# Editing a minibinder against a Pseudomonas Sel1 repeat protein

Our target was a Sel1 repeat family protein from Pseudomonas, possibly a single domain of it: MPMRSVIILLALVANFAAAEATSSSAMELEAHIASSLSQGDEDGAGVSLAELKALACSGDPIAASRVGRMYLFGNGMLARDLDRARSFLSAAAMRGVPKSAADLVVTIISSSRALDDLREAAKWIKVAQFIDGPEATETTTELLRLAAGSMDLTVGYQAGARWIQNYRNKGGVNENRPCTSS

We started from this 91-residue minibinder: MKKLDKEVIKELKKILKELQKKEDNLLAAVKEFHKEMKKKAAKGDDKDDDDVEEDKEIFDMFAYQWVKLDAQIDNVEMKIEKAKKRIKKEK

Co-folded model of the target and the binder:
Amino acid sequence: MPMRSVIILLALVANFAAAEATSSSAMELEAHIASSLSQGDEDGAGVSLAELKALACSGDPIAASRVGRMYLFGNGMLARDLDRARSFLSAAAMRGVPKSAADLVVTIISSSRALDDLREAAKWIKVAQFIDGPEATETTTELLRLAAGSMDLTVGYQAGARWIQNYRNKGGVNENRPCTSS
Amino acid sequence: MKKLDKEVIKELKKILKELQKKEDNLLAAVKEFHKEMKKKAAKGDDKDDDDVEEDKEIFDMFAYQWVKLDAQIDNVEMKIEKAKKRIKKEK
Repeated sequence: MPMRSVIILLALVANFAAAEATSSSAMELEAHIASSLSQGDEDGAGVSLAELKALACSGDPIAASRVGRMYLFGNGMLARDLDRARSFLSAAAMRGVPKSAADLVVTIISSSRALDDLREAAKWIKVAQFIDGPEATETTTELLRLAAGSMDLTVGYQAGARWIQNYRNKGGVNENRPCTSS
Repeated sequence: MKKLDKEVIKELKKILKELQKKEDNLLAAVKEFHKEMKKKAAKGDDKDDDDVEEDKEIFDMFAYQWVKLDAQIDNVEMKIEKAKKRIKKEK
């Protein structure tokens, strides 16, 4: 095997492993948080949560998804905070992370009934149906329709279709950092 | 070890099935509440501020139950995948 081919193969493996390690790090941190809390180790859970937040703030979309869901649900460590949930989940949804668009829809409709916000939720429900499938998003779709009542969400649905077309052509949008210092 | 992991997967799949049934029941409850809201709107009933707040509280309960249930399903699915990986590692 020529030396140039071996170098190219090793570079591809290293890049693939680095991407997988980043994703694994977010899931490992979440698992450590859960394990620490089950053992009553609040300090260990707090350290792991701070690391997970830092990973999300540095642009890791899986970490953004997990932190966003923690703010959406609220747990013993994080009070429910729909504004922060929306920020983190938007960053993850723009990258096509599974379940993030559906979580974002629920976040928006739980915090606002303003027409512009419901139209944004309508955009993201179309994205969620594309990424996760229509069966997996049936309840969130019904919750959106319930929240919107008779409001016209067509502009939002059309924005979702345009996002999907762009995503198919170009992949996810550039990184959006959901946090500054705080 | 492989036999123990297969038993763990079997139990986790039972739990997953129960959670999925709860998800179906939640969807049915949301649809029924939505149907009642449409009925009220068709009758022309005026809502006062207390009625609007009560309907929002019911909506918030459904939204929160969905997040809780989906998080439980996600956790069980992760455990199943982890156990499957252990079995596959043993070839």

The site was largely helical. It included a nonpolar patch formed by the target's V106, I109, L143 and L146, bordered by E138, T139 and E142. Farther along lay L72 and F73, the basic R66, R69 and K99, and M27. The binder's first helix ran along the stretch from E138 to L146, while its second reached across the rest.

All the structures and binding effects here were predicted from modelled interfaces, and none was measured. Each variant was built on the running best and compared with it.

## L26F/Y64F

With L26F/Y64F, the modelled interface deteriorated sharply. Both new phenylalanines kept the old partners, the target's T139 for position 26 and F73 for position 64. But look at the binder's W66: it left the target's A102 and V106, met L143, and traded packing against T140 for a hydrogen bond. That rearrangement may have mattered, though we could not pin it on either edit.

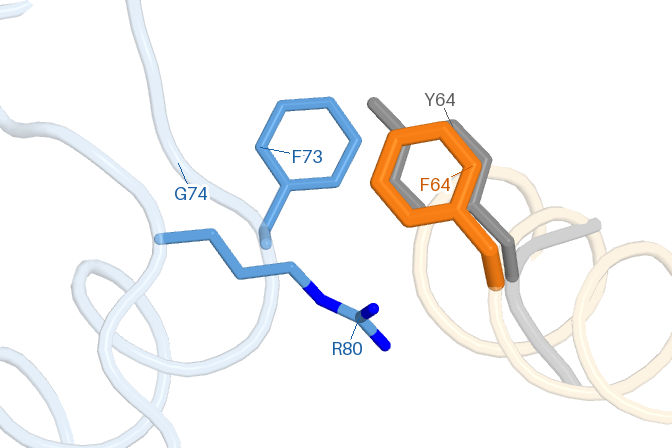
Y64F beside the target's F73, G74 and R80, with the old side chain gray, the new one orange and target residues blue. Here and below, any dashes link polar atoms that lie close in one sampled model; the text follows the consensus of the predictions, so the two can differ.

## F62V/K68Q

F62V/K68Q ranked worse. The binder's valine met the target's L143, which the phenylalanine had only grazed, but the glutamine gave up lysine's contact with F73. The binder's F59 also slipped off the target's L146 and A147, and its L26 off T139. Those losses plausibly outweighed the new contact.

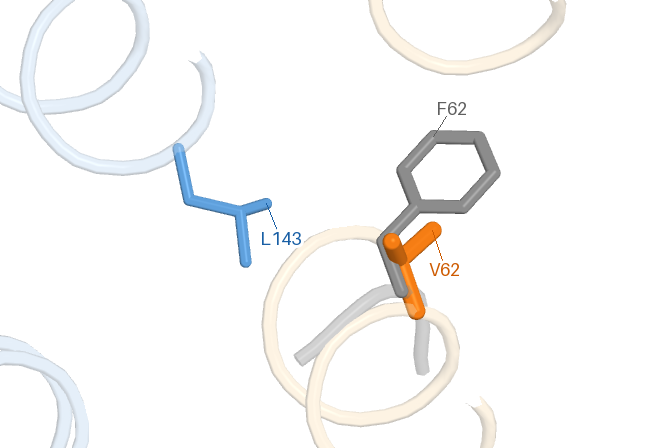
F62V near the target's L143, with the old binder laid onto the new pose.

## L27V/D60T

L27V/D60T brought a large predicted loss, and the binder could no longer be placed reliably. Its L27, in the first helix, had rested against the target's E138 and T139, while D60, in the second, had merely brushed S110. Shortening the leucine was the likelier cause, but the pair could not establish that.

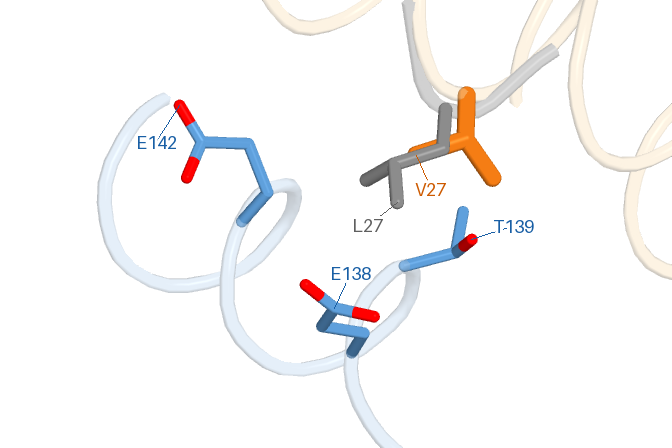
L27V by the target's E138, T139 and E142, with the variant laid onto the earlier pose.

## L27D/F59Y

The L27D/F59Y variant ranked far worse, with no dependable pose. Aspartate would have put a negative charge beside the target's E138. Tyrosine would have brought a hydroxyl to where the binder's F59 lay among the target's nonpolar I109, L143, L146 and A147. Either mismatch might have been enough.

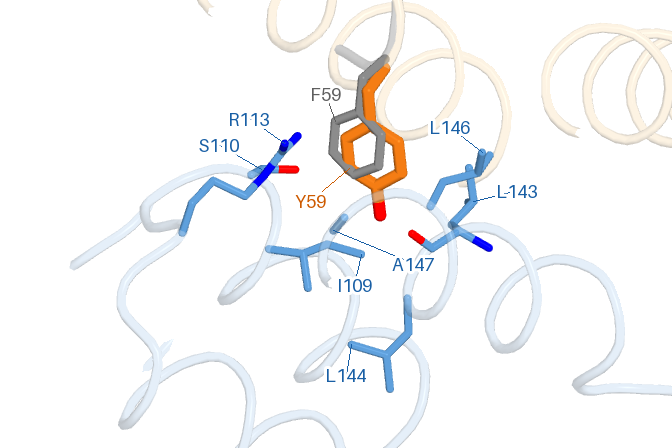
F59Y among target residues including I109, L143, L146 and A147.

## A71K

A71K produced a large predicted loss. The alanine, in the second helix, had hardly reached the target's R69, and the lysine now lay against F73. Meanwhile the binder's W66 left the target's A102 and T140 for L143, and its L26 lost T139. Perhaps the long side chain could fit this pose only by disturbing other contacts.

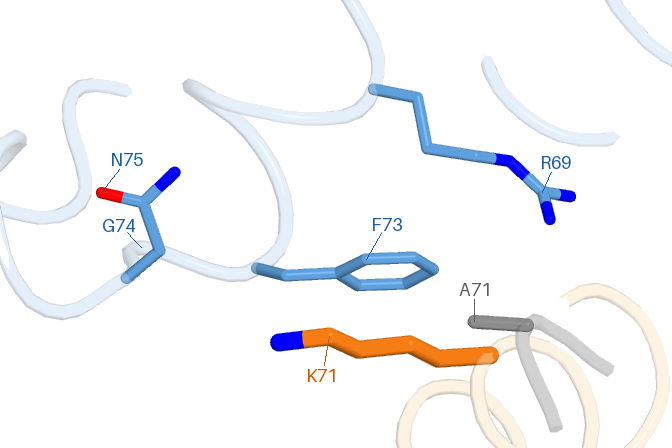
A71K near the target's R69, F73, G74 and N75.

## V30F

The modelled interface deteriorated badly with V30F, and its pose became uncertain. The binder's valine had nestled against the target's E142 and L143. Phenylalanine is also hydrophobic but much bigger, so the natural inference was that it lacked room.

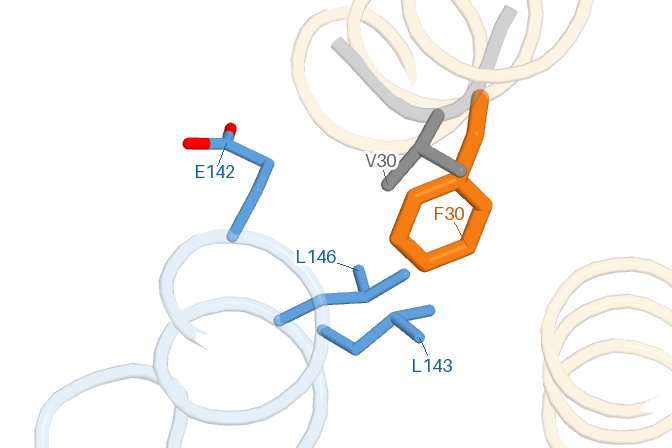
V30F by the target's E142, L143 and L146, with the variant laid onto the earlier pose.

## K31M/D70E

For K31M/D70E, the prediction was a loss. Methionine kept lysine's contact with the target's E142 but, being uncharged, lost the salt bridge to E138. The binder's D70 had paired with the target's R69 and K99; glutamate kept only K99, and R69 passed to the binder's D74. The binder's L26 and W66 shed contacts too, so no single cause stood out.

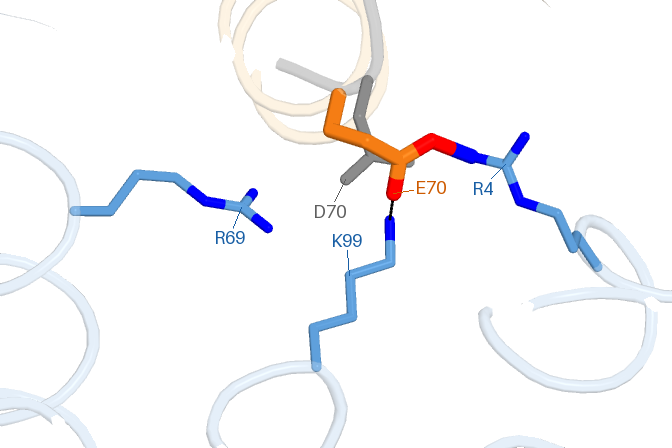
D70E with the target's R4, R69 and K99.

## A63G

A63G ranked far worse. The alanine had only skimmed the target's V106, S110 and L143, yet with glycine the binder's W66 lost the target's A102 and V106, and its L26 lost T139. Glycine makes helices more flexible and offers no side chain, so it may have loosened the second helix over the nonpolar patch.

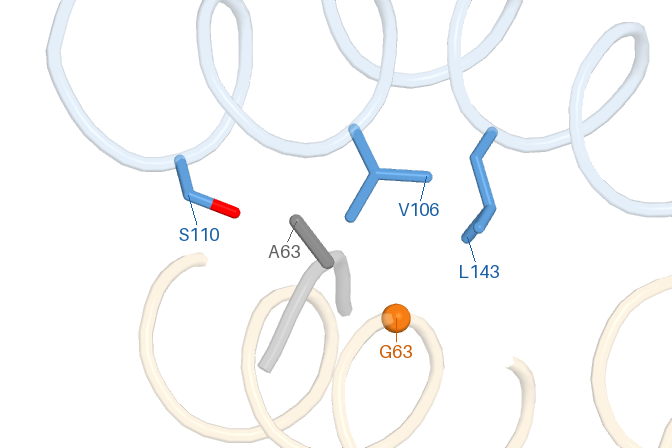
A63G facing the target's V106, S110 and L143.

## L27I

L27I gave a large predicted loss. The isoleucine touched the target's E138 and T139 just as leucine had, so the contacts did not explain it. Notice, though, that valine and aspartate here had also appeared in variants that ranked far worse. Leucine's particular shape, or its ease in a helix, may have mattered.

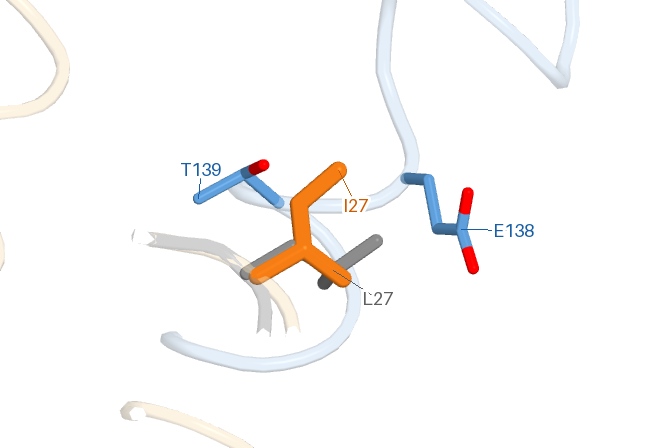
L27I against the target's E138 and T139, with the old binder laid onto the new pose.

## D70T

With D70T, the modelled interface improved, and this variant became the running best. The aspartate had formed salt bridges with the target's R69 and K99, but it had also sat near the negative D103. Threonine only grazed R69 and D103. The binder's D74 took over R69 and its E77 paired with K99, although its K31 lost the bridge to the target's E138.

A reasonable reading was that a small neutral residue relieved the repulsion while its neighbors served the basic partners. The earlier glutamate variant had kept the charge here and had not drawn in the binder's E77.

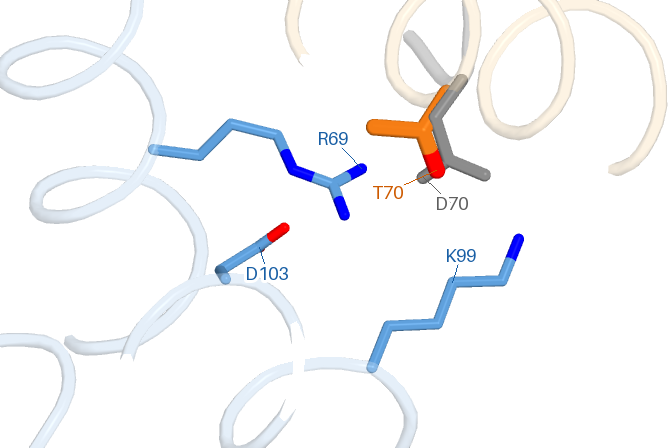
D70T among the target's R69, K99 and D103.

## Y64E/E81W

Y64E/E81W ranked better, and both edits were carried forward alongside D70T. In the previous running best, the tyrosine had lain against the target's F73 and R80 and hydrogen-bonded to the F73 backbone; glutamate found no lasting partner. Position 81 went the other way, from an unengaged glutamate to a tryptophan resting on the target's M27 and E28.

The pose shifted. The binder's T70 and A71 now met the target's F73, and its K31 regained E138. In exchange, its M37, W66 and K68 lost the target's L146, A102 and F73, respectively. The broad ring may have anchored the far end of the second helix, but neither edit was tested alone.

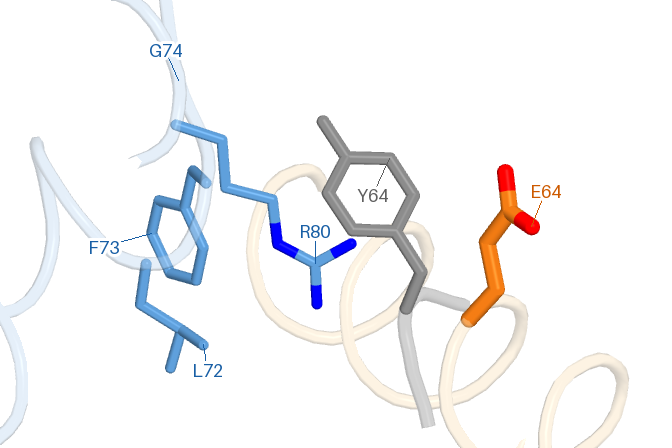
Y64E near the target's L72, F73, G74 and R80.

## F59L

F59L ranked about the same, so the running best kept its phenylalanine. Leucine held on to the target's R113, L146 and A147 while letting go of I109 and L143. Apparently a smaller hydrophobic side chain covered enough of this patch.

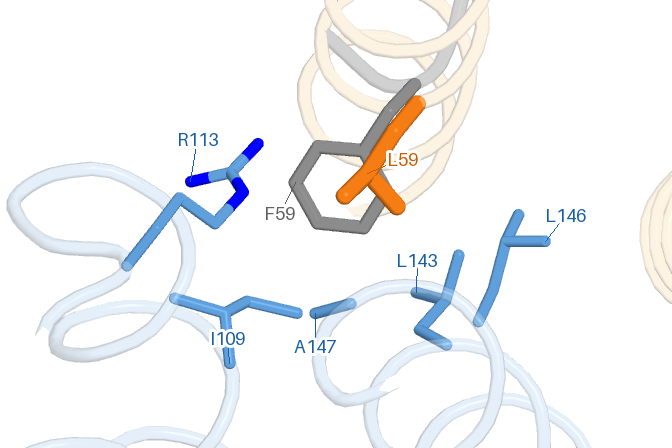
F59L with the target's I109, R113, L143, L146 and A147.

## K31N/D74L

A large predicted loss followed K31N/D74L, and no trustworthy pose emerged. The binder's K31 had bridged to the target's E138 and leaned on E142. Its D74 had bridged to the target's R66 and R69 and touched F73, despite the like charge of nearby E30. Neutral replacements could make none of those salt bridges, a likely cost whose division between the edits remained unknown.

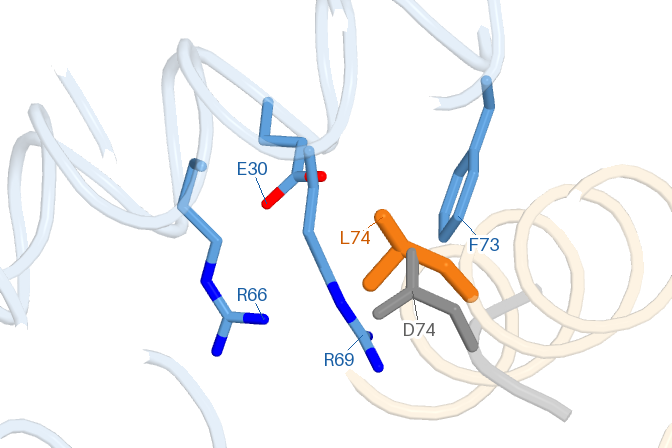
D74L among the target's E30, R66, R69 and F73.

## A63I

A63I left the ranking essentially unchanged and was not kept. Where alanine had lightly touched the target's S110 and L143, isoleucine settled against V106, I109 and L143. However, the binder's V67 lost the target's L72, perhaps cancelling the benefit. Taken with the glycine result, this suggested that position 63 needed some side chain but gained little from bulk.

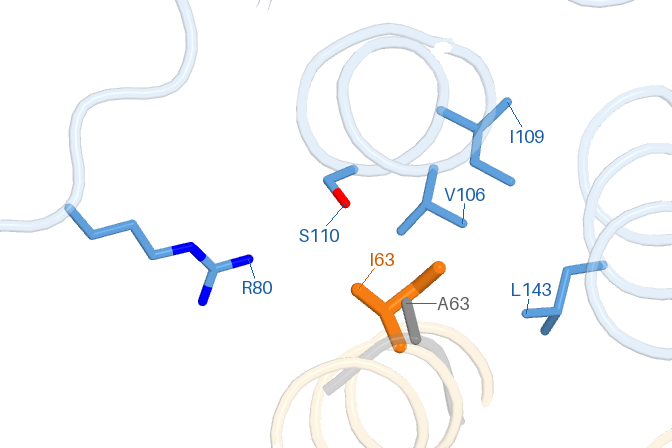
A63I near the target's R80, V106, I109, S110 and L143.

## A71K

On this running best, A71K made no appreciable predicted difference and was set aside. Like the alanine, lysine contacted the target's F73, and it added a hydrogen bond to the backbone of G74, while the binder's V67 lost the target's L72. Remember that the same edit had ranked far worse on the starting design. The shifted pose may have made room for it.

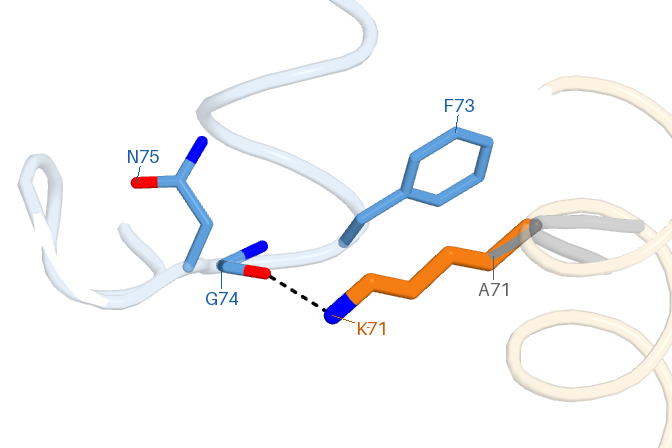
A71K beside the target's F73, G74 and N75.

## M78F

With M78F, the modelled interface held level, and methionine stayed. The ring retained the target's M27 and E30 and reached A31 as well. But the binder's K82 lost that same A31, and its W81 lost the target's E28, so contact seemed merely to have been redistributed.

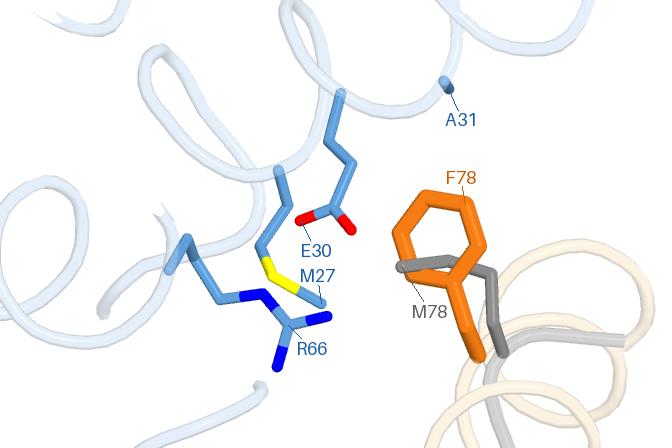
M78F by the target's M27, E30, A31 and R66.

## A63I/A71K

Together, A63I/A71K ranked on a par with the running best and were not adopted. The isoleucine again engaged the target's V106, I109 and L143, and the lysine again met F73 and the G74 backbone. The binder's V67 still lost the target's L72. Combining these edits revealed no hidden benefit.

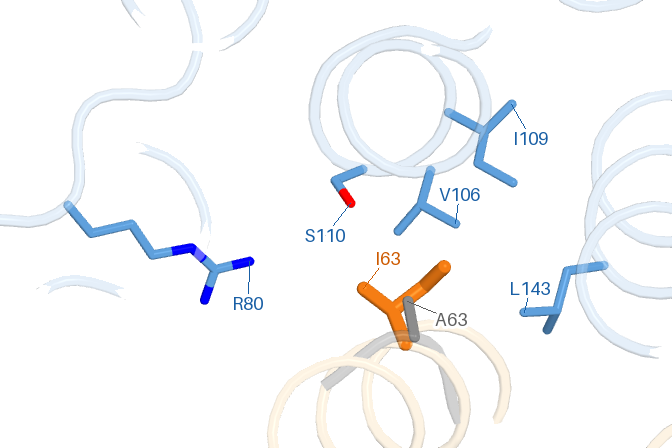
A63I in the paired variant, near the target's R80, V106, I109, S110 and L143.

## The resulting design and what the target wanted

The overall best carried Y64E/D70T/E81W, ranked better than the start, and had a confidently predicted interface: MKKLDKEVIKELKKILKELQKKEDNLLAAVKEFHKEMKKKAAKGDDKDDDDVEEDKEIFDMFAEQWVKLTAQIDNVEMKIWKAKKRIKKEK

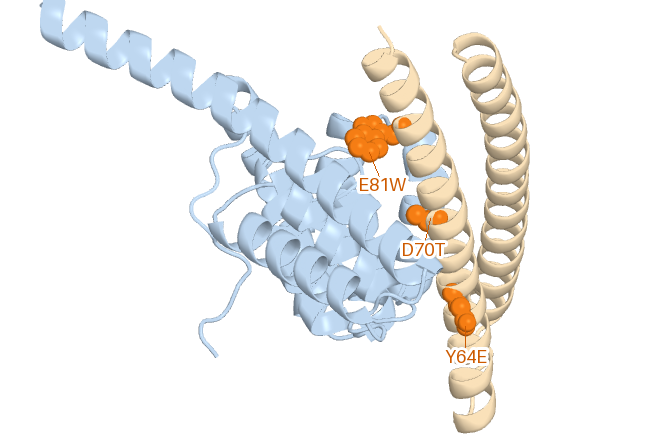
The whole final complex, with the target pale blue, the binder pale orange and side chains differing from the start as orange spheres.

So what did the predictions favor? On the binder's first helix, they favored leucine at 27 against the target's E138 and T139, and a compact valine at 30 against E142 and L143. On the second, the nonpolar patch was covered by tryptophan at 66 and phenylalanine or leucine at 59, with alanine sufficient at 63.

At the charged surfaces, they favored a small neutral residue at binder position 70, with D74 and E77 meeting the target's R66, R69 and K99. The binder's lysine at 31, facing the target's E138, looked worth keeping, as did its D74, although both were changed only in pairs. Tryptophan at 81 over the target's M27 and E28 was favored in combination with glutamate at 64.

The things to avoid on the binder were even conservative replacements at 27, a bulky ring at 30, glycine at 63, and removing the charges at 31 and 74 together. Lysine at 71 was tolerated only in the later design, and extra contacts at 63, 71 or 78 brought no predicted gain when neighboring residues gave up theirs.